Engineer: What surface of the target does this nanobody cover?

Analyst: A largely helical one, with a hydrophobic patch and charged side chains nearby. It belongs to a MarR-family DNA-binding transcriptional regulator from Arthrobacter. Every structure and change in binding discussed here is computed, not measured.

Engineer: The target sequence is MPMGYWVRRLDASLQAQLDSTLARVHLSRRQWQVLDTLSAAPVTPAEIRDALRPFNAADGGGGQERDLAALVRRGLVLLLDDRLALTEAGSALRSEAAGLVEAARRELTAGIGADEYSIAVSVLERMSNNADRLASR

The nanobody starts as QVQLVESGGGLVQAGGTLKLSCAASGSLHNILAMAWYRQAPGKQRELVASILATGSTNYADSVKGRFTISKDNAENTLYLRMNSLKPEDTAVYYCKALLVEFWSAREYWGQGTQVTVSS

Structure prediction before any mutation:
Amino acid sequence: MPMGYWVRRLDASLQAQLDSTLARVHLSRRQWQVLDTLSAAPVTPAEIRDALRPFNAADGGGGQERDLAALVRRGLVLLLDDRLALTEAGSALRSEAAGLVEAARRELTAGIGADEYSIAVSVLERMSNNADRLASR
Amino acid sequence: QVQLVESGGGLVQAGGTLKLSCAASGSLHNILAMAWYRQAPGKQRELVASILATGSTNYADSVKGRFTISKDNAENTLYLRMNSLKPEDTAVYYCKALLVEFWSAREYWGQGTQVTVSS
């Protein structure tokens, strides 16, 4: 099978697996990304929207705002002095979700050595950069 | 894996200027944000300035108008230009990078560079 087949199949499988994992704790992918980013630092609503936009380009602009509002409504995130922060409940849910996400990551990479993984990522990165250069001609 | 190395710290008199550098190496594709933090003796580490992958910047109130964060994407180097330095700015300054690796945000920190502002 050609490389493009495997790339497309793996991308779809990774997205489905993350969605399935997060569904166990009632989170969408975007909600997870918000909670996980906020666990690293409190940020403004504009900063989090800007930081996550490249990862969420496929759904347009409205979905991210709805997901953020849902997190606030659920008591997981609050606005404090123009910054978003995790509540105690938000931090606890993020920690539980992080455990499930890490377990899924370990299963998906089982039997693959760290060197093999690093080479695969480097190859995909370099080919992507080459493709970007060709597209800009 | 990302490595961050700060430089440019030192001793400077109040009112002076310093420019800190943070050289980043490794896999840098999925950087969400980079930032400067500082920690004075006996205090908790605090955010000084941040810059998003989109170029948007944010500053702590105590440094607004005096400090400027910038990033050179060609050299993968984060900068902090510090003007009108005060003794209260004395601290170890740390570079942080926030990246998405696989499905999770990961933080990487530099070793820090000392800034000392004498009165």

What do S104G and A105T do together in CDR3?

Analyst: Ser104 grazes the target's Trp32, Asp36 and Val101, while Ala105 makes a backbone hydrogen bond to Asp36. The pair is predicted to stabilize the complex, so this variant becomes the parent sequence. The pose shifts, and Thr105 adds a side-chain hydrogen bond to target Asp36 and a backbone bond to target Arg105. These may help, though neither substitution is isolated here.

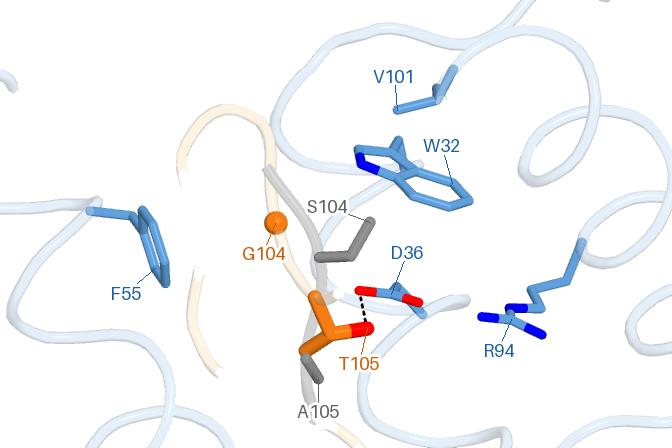
S104G and A105T near target Trp32, Asp36 and Val101, with old side chains gray, new ones orange and target residues blue. Dashes in these pictures mark polar contacts in a single prediction; the discussion ignores those that don't recur across predictions.

Engineer: What about F102L with E107H?

Analyst: Phe102 lies against the target's Leu14, Arg105, Leu108, Thr109 and Tyr117, and Glu107 forms a salt bridge with target Arg94. By the model, this variant is less likely to bind. It cannot be placed reliably, so blaming the lost ring or charge is conjecture.

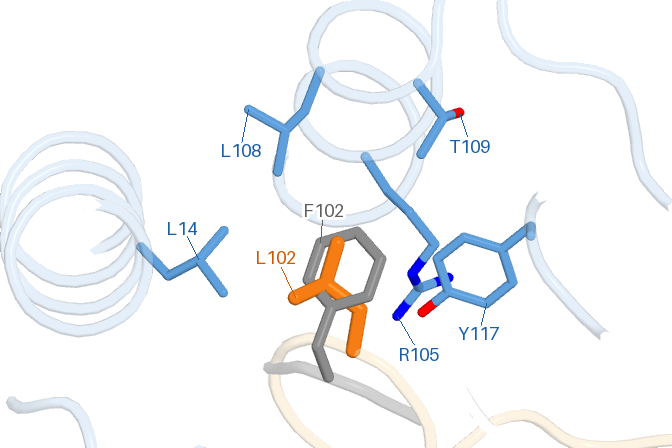
F102L beside target Leu14, Arg105, Leu108 and Tyr117.

Engineer: And S50G in CDR2?

Analyst: Ser50 hydrogen-bonds to the backbone of target Ala40. Glycine is predicted to destabilize the complex. No dependable pose emerges, but removing the bonding hydroxyl is a plausible cause.

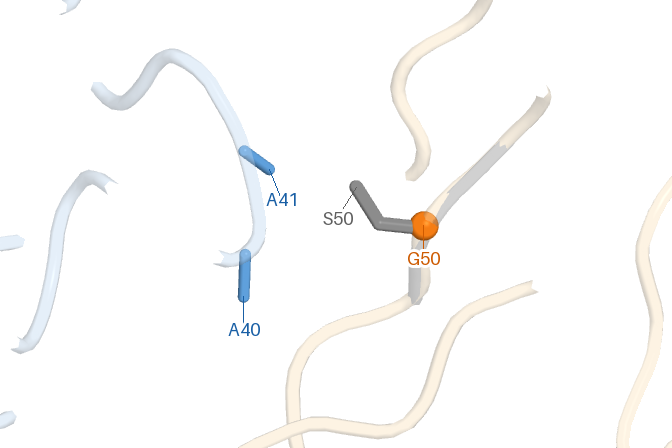
S50G laid onto the parent's pose, near target Ala40 and Ala41.

Engineer: How do H29S and W103L fare?

Analyst: His29 in CDR1 has no lasting contact. Trp103 sits among the target's Leu14, Gln17, Leu18, Val101, Ala104, Arg105 and Leu108, hydrogen-bonding to Leu14's backbone. The model finds this variant more likely to bind, and both substitutions carry forward. Leu103 touches the same patch, while Ser29 has no steady partner. The smaller hydrophobic side chain may fit more easily, but the credit cannot be divided.

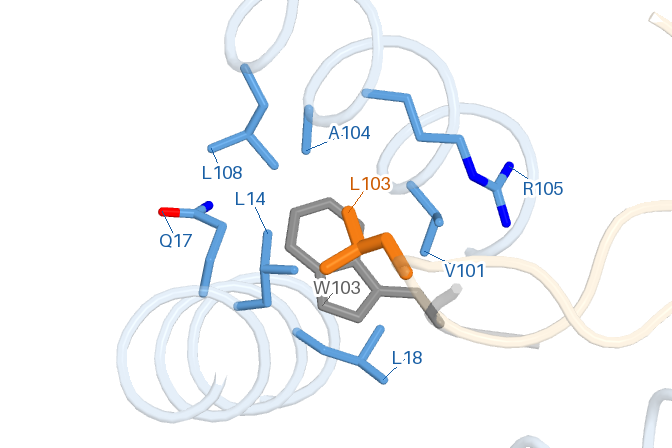
W103L among target Leu14, Leu18, Val101 and Leu108.

Engineer: What does F102I do?

Analyst: Phe102 now rests against the target's Leu14, Arg105, Leu108 and Tyr117. The substitution is predicted to destabilize the complex. Isoleucine keeps the others but misses Leu108, suggesting that the ring's reach matters.

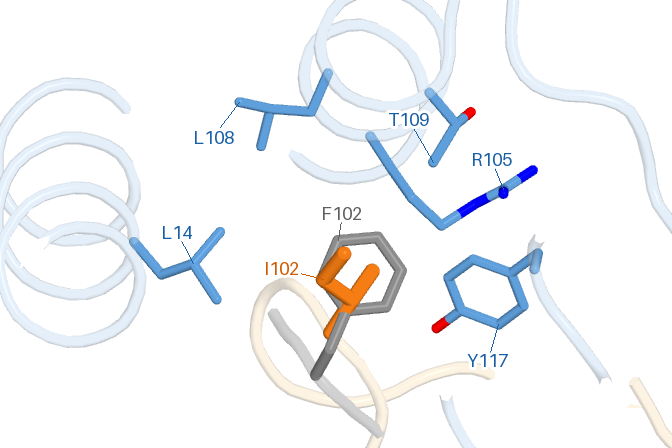
F102I with target Leu14, Arg105, Leu108 and Tyr117.

Engineer: And R106G, further along CDR3?

Analyst: Arg106 forms a salt bridge with target Glu102 but lies near the like-charged target Arg105. Predicted binding is about unchanged, and the parent sequence stays. Glycine only brushes Arg105, so lost attraction and relieved repulsion may cancel.

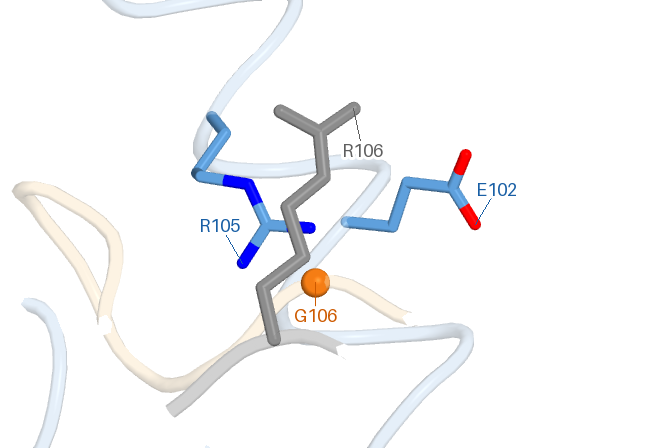
R106G beside target Glu102 and Arg105.

Engineer: What happens with T105M and E107F?

Analyst: Thr105 hydrogen-bonds to target Asp36, and Glu107 pairs with target Arg94. The variant is far less likely to bind, by the model. Its pose is too uncertain to read, but hydrophobic side chains probably suit those charged partners poorly.

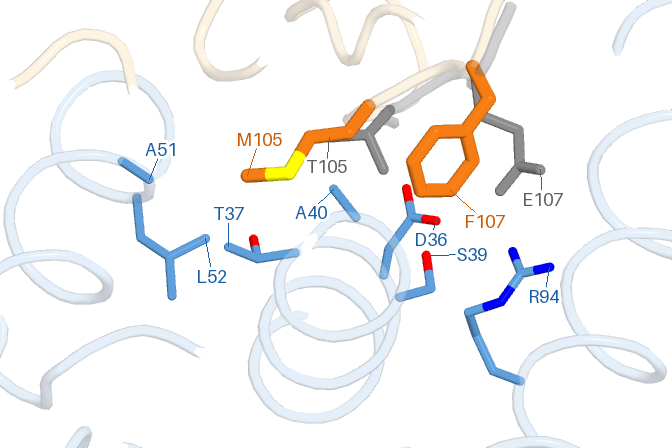
T105M and E107F near target Asp36, Ser39 and Arg94.

Engineer: How about T54P in CDR2?

Analyst: Thr54 leans on the target's Asp50 and Ala51. The model sees essentially no difference, so threonine stays. Proline touches the same residues, suggesting that this contact needs no hydroxyl.

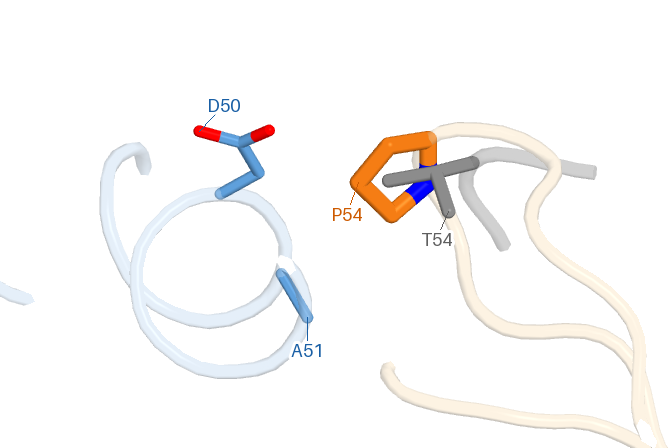
T54P against target Asp50 and Ala51.

Engineer: And L98N in CDR3?

Analyst: Leu98 presses against target Asp36. Asparagine is predicted to stabilize the complex greatly, and it joins the parent sequence. It meets target Ala40, as the binder's Leu32 and Ala33 now do, and framework Leu47 reaches target Pro42. Taking a greasy side chain away from a carboxylate may let this face settle more comfortably.

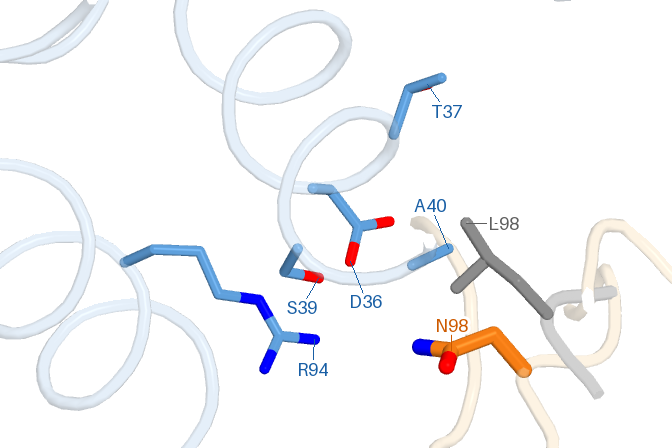
L98N near target Asp36, Thr37, Ser39 and Ala40.

Engineer: What does F102I do in this new parent sequence?

Analyst: Here Phe102 spans the target's Leu14, Arg105, Leu108, Thr109 and Tyr117. The model makes binding far less likely. Isoleucine retains only Leu14 and Arg105, and the binder's Glu101 loses its hydrogen bond to target Tyr117. Hydrophobicity alone apparently cannot replace the broad ring.

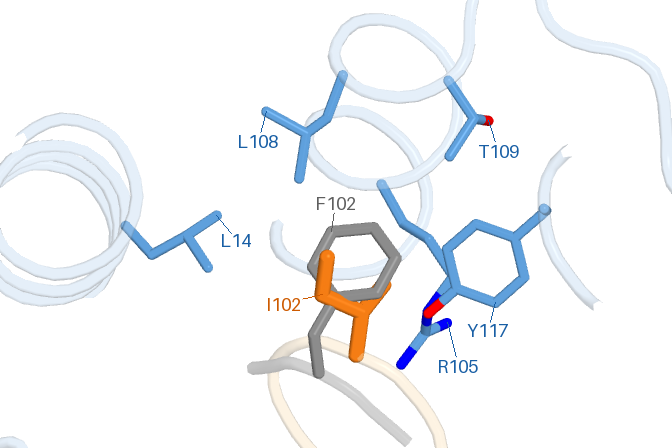
F102I amid target Leu14, Arg105, Leu108, Thr109 and Tyr117.

Engineer: What about T105S with E107H?

Analyst: Thr105 both bonds to and nestles against target Asp36, while Glu107 pairs with target Arg94. Together the substitutions are predicted to destabilize the complex. Serine keeps the hydrogen bonds but loses the packing. Histidine touches Arg94 and bonds to target Ser39, without a salt bridge. Either loss could be responsible.

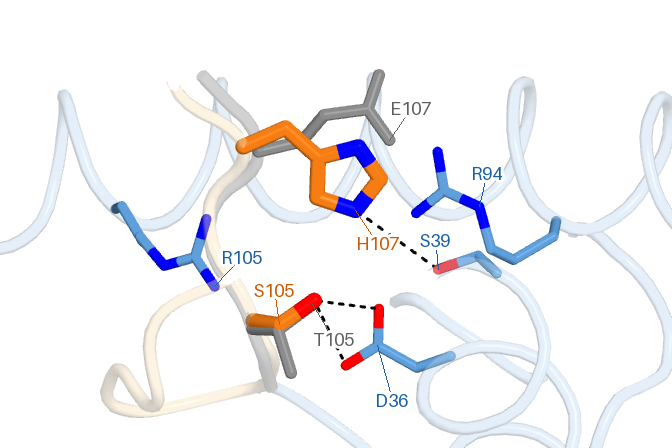
T105S and E107H with target Asp36, Ser39, Arg94 and Arg105.

Engineer: And T105G alone?

Analyst: Thr105 holds target Asp36 with its side chain and makes backbone bonds to Asp36 and target Arg105. Glycine leaves the nanobody much less likely to bind, by the model. The backbone bonds survive, which points to threonine's side-chain contacts, although added loop flexibility may also cost something.

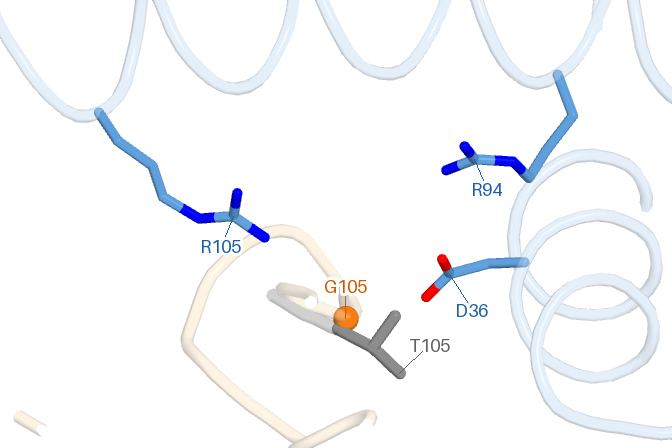
T105G near target Asp36, Arg94 and Arg105.

Engineer: What does E107S do alone?

Analyst: Glu107 supplies the salt bridge to target Arg94. Serine is predicted to destabilize the complex severely. Short and neutral, it scarcely reaches the arginine, so the charge pair seems important.

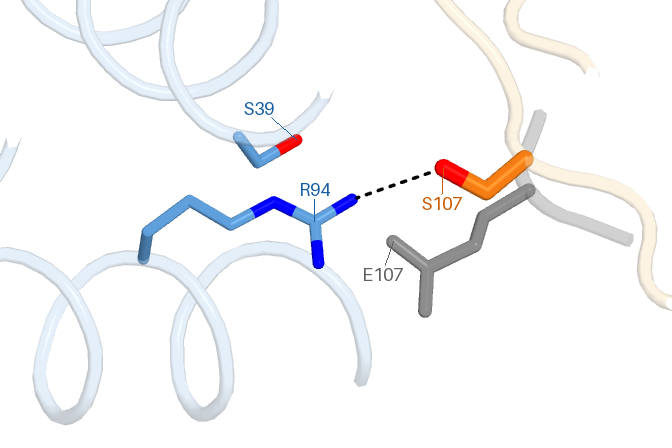
E107S beside target Ser39 and Arg94.

Engineer: How does S56M in CDR2 fare?

Analyst: Ser56 hydrogen-bonds to target Glu47. Binding becomes far less likely in the model. Methionine touches Glu47 but cannot donate that bond, and the binder's Leu32 and Ala33 leave target Ala40. These losses apparently outweigh extra packing by the binder's Leu103.

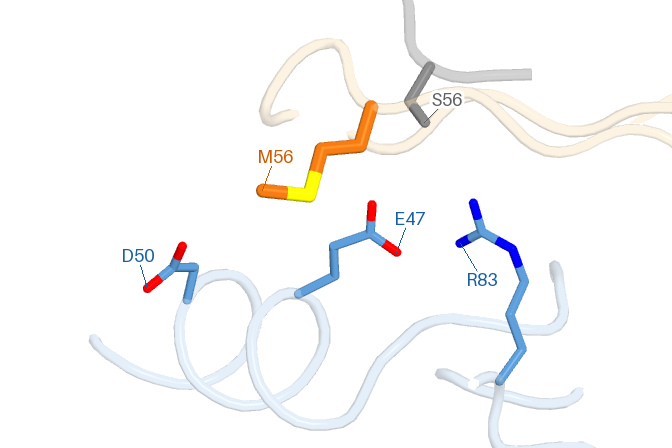
S56M near target Glu47, Asp50 and Arg83.

Engineer: And V100R in CDR3?

Analyst: Val100 has no persistent target contact in this parent sequence. Arginine is predicted to stabilize the complex and is kept. It hydrogen-bonds to the backbone of target Ala51, probably because it offers both length and a donor group.

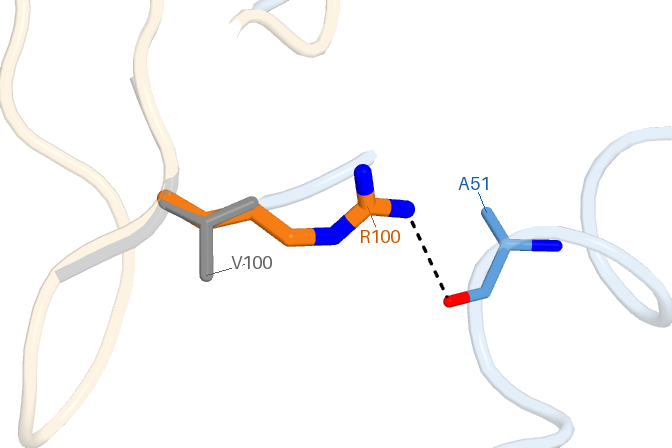
V100R beside target Ala51.

Engineer: Which design comes out best overall?

Analyst: The one carrying H29S, L98N, V100R, W103L, S104G and A105T. By the model, it is far more likely to bind than the start, and its interface is confidently predicted.

Its sequence is QVQLVESGGGLVQAGGTLKLSCAASGSLSNILAMAWYRQAPGKQRELVASILATGSTNYADSVKGRFTISKDNAENTLYLRMNSLKPEDTAVYYCKANLREFLGTREYWGQGTQVTVSS

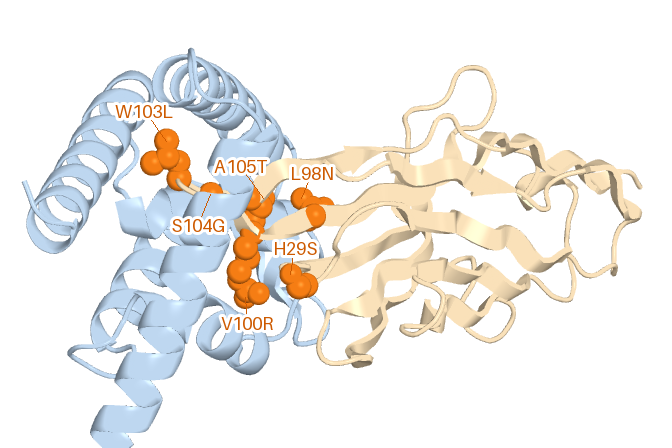
The final complex, with the target pale blue, the binder pale orange and side chains that differ from the start as orange spheres.

Engineer: So what does this target want from a binder?

Analyst: The predictions favor a CDR3 with a hydrophobic tip and polar anchors. On the binder, that means an aromatic Phe102 reaching from target Leu14 to Tyr117, with leucine sufficient at 103. Threonine at 105, beside Gly104, engages target Asp36, and an acid at 107 meets target Arg94. Polar Asn98 suits the surface around target Ala40, while a long donor at 100 reaches target Ala51. In CDR2, small hydroxyl side chains are favored at 50 and 56.

Binder positions 54 and 106 appear more forgiving. The predictions argue against an aliphatic residue at 102, leucine at 98, glycine at 50 or 105, a neutral residue at 107, and hydrophobic replacements for side chains that bond to the target's charged groups.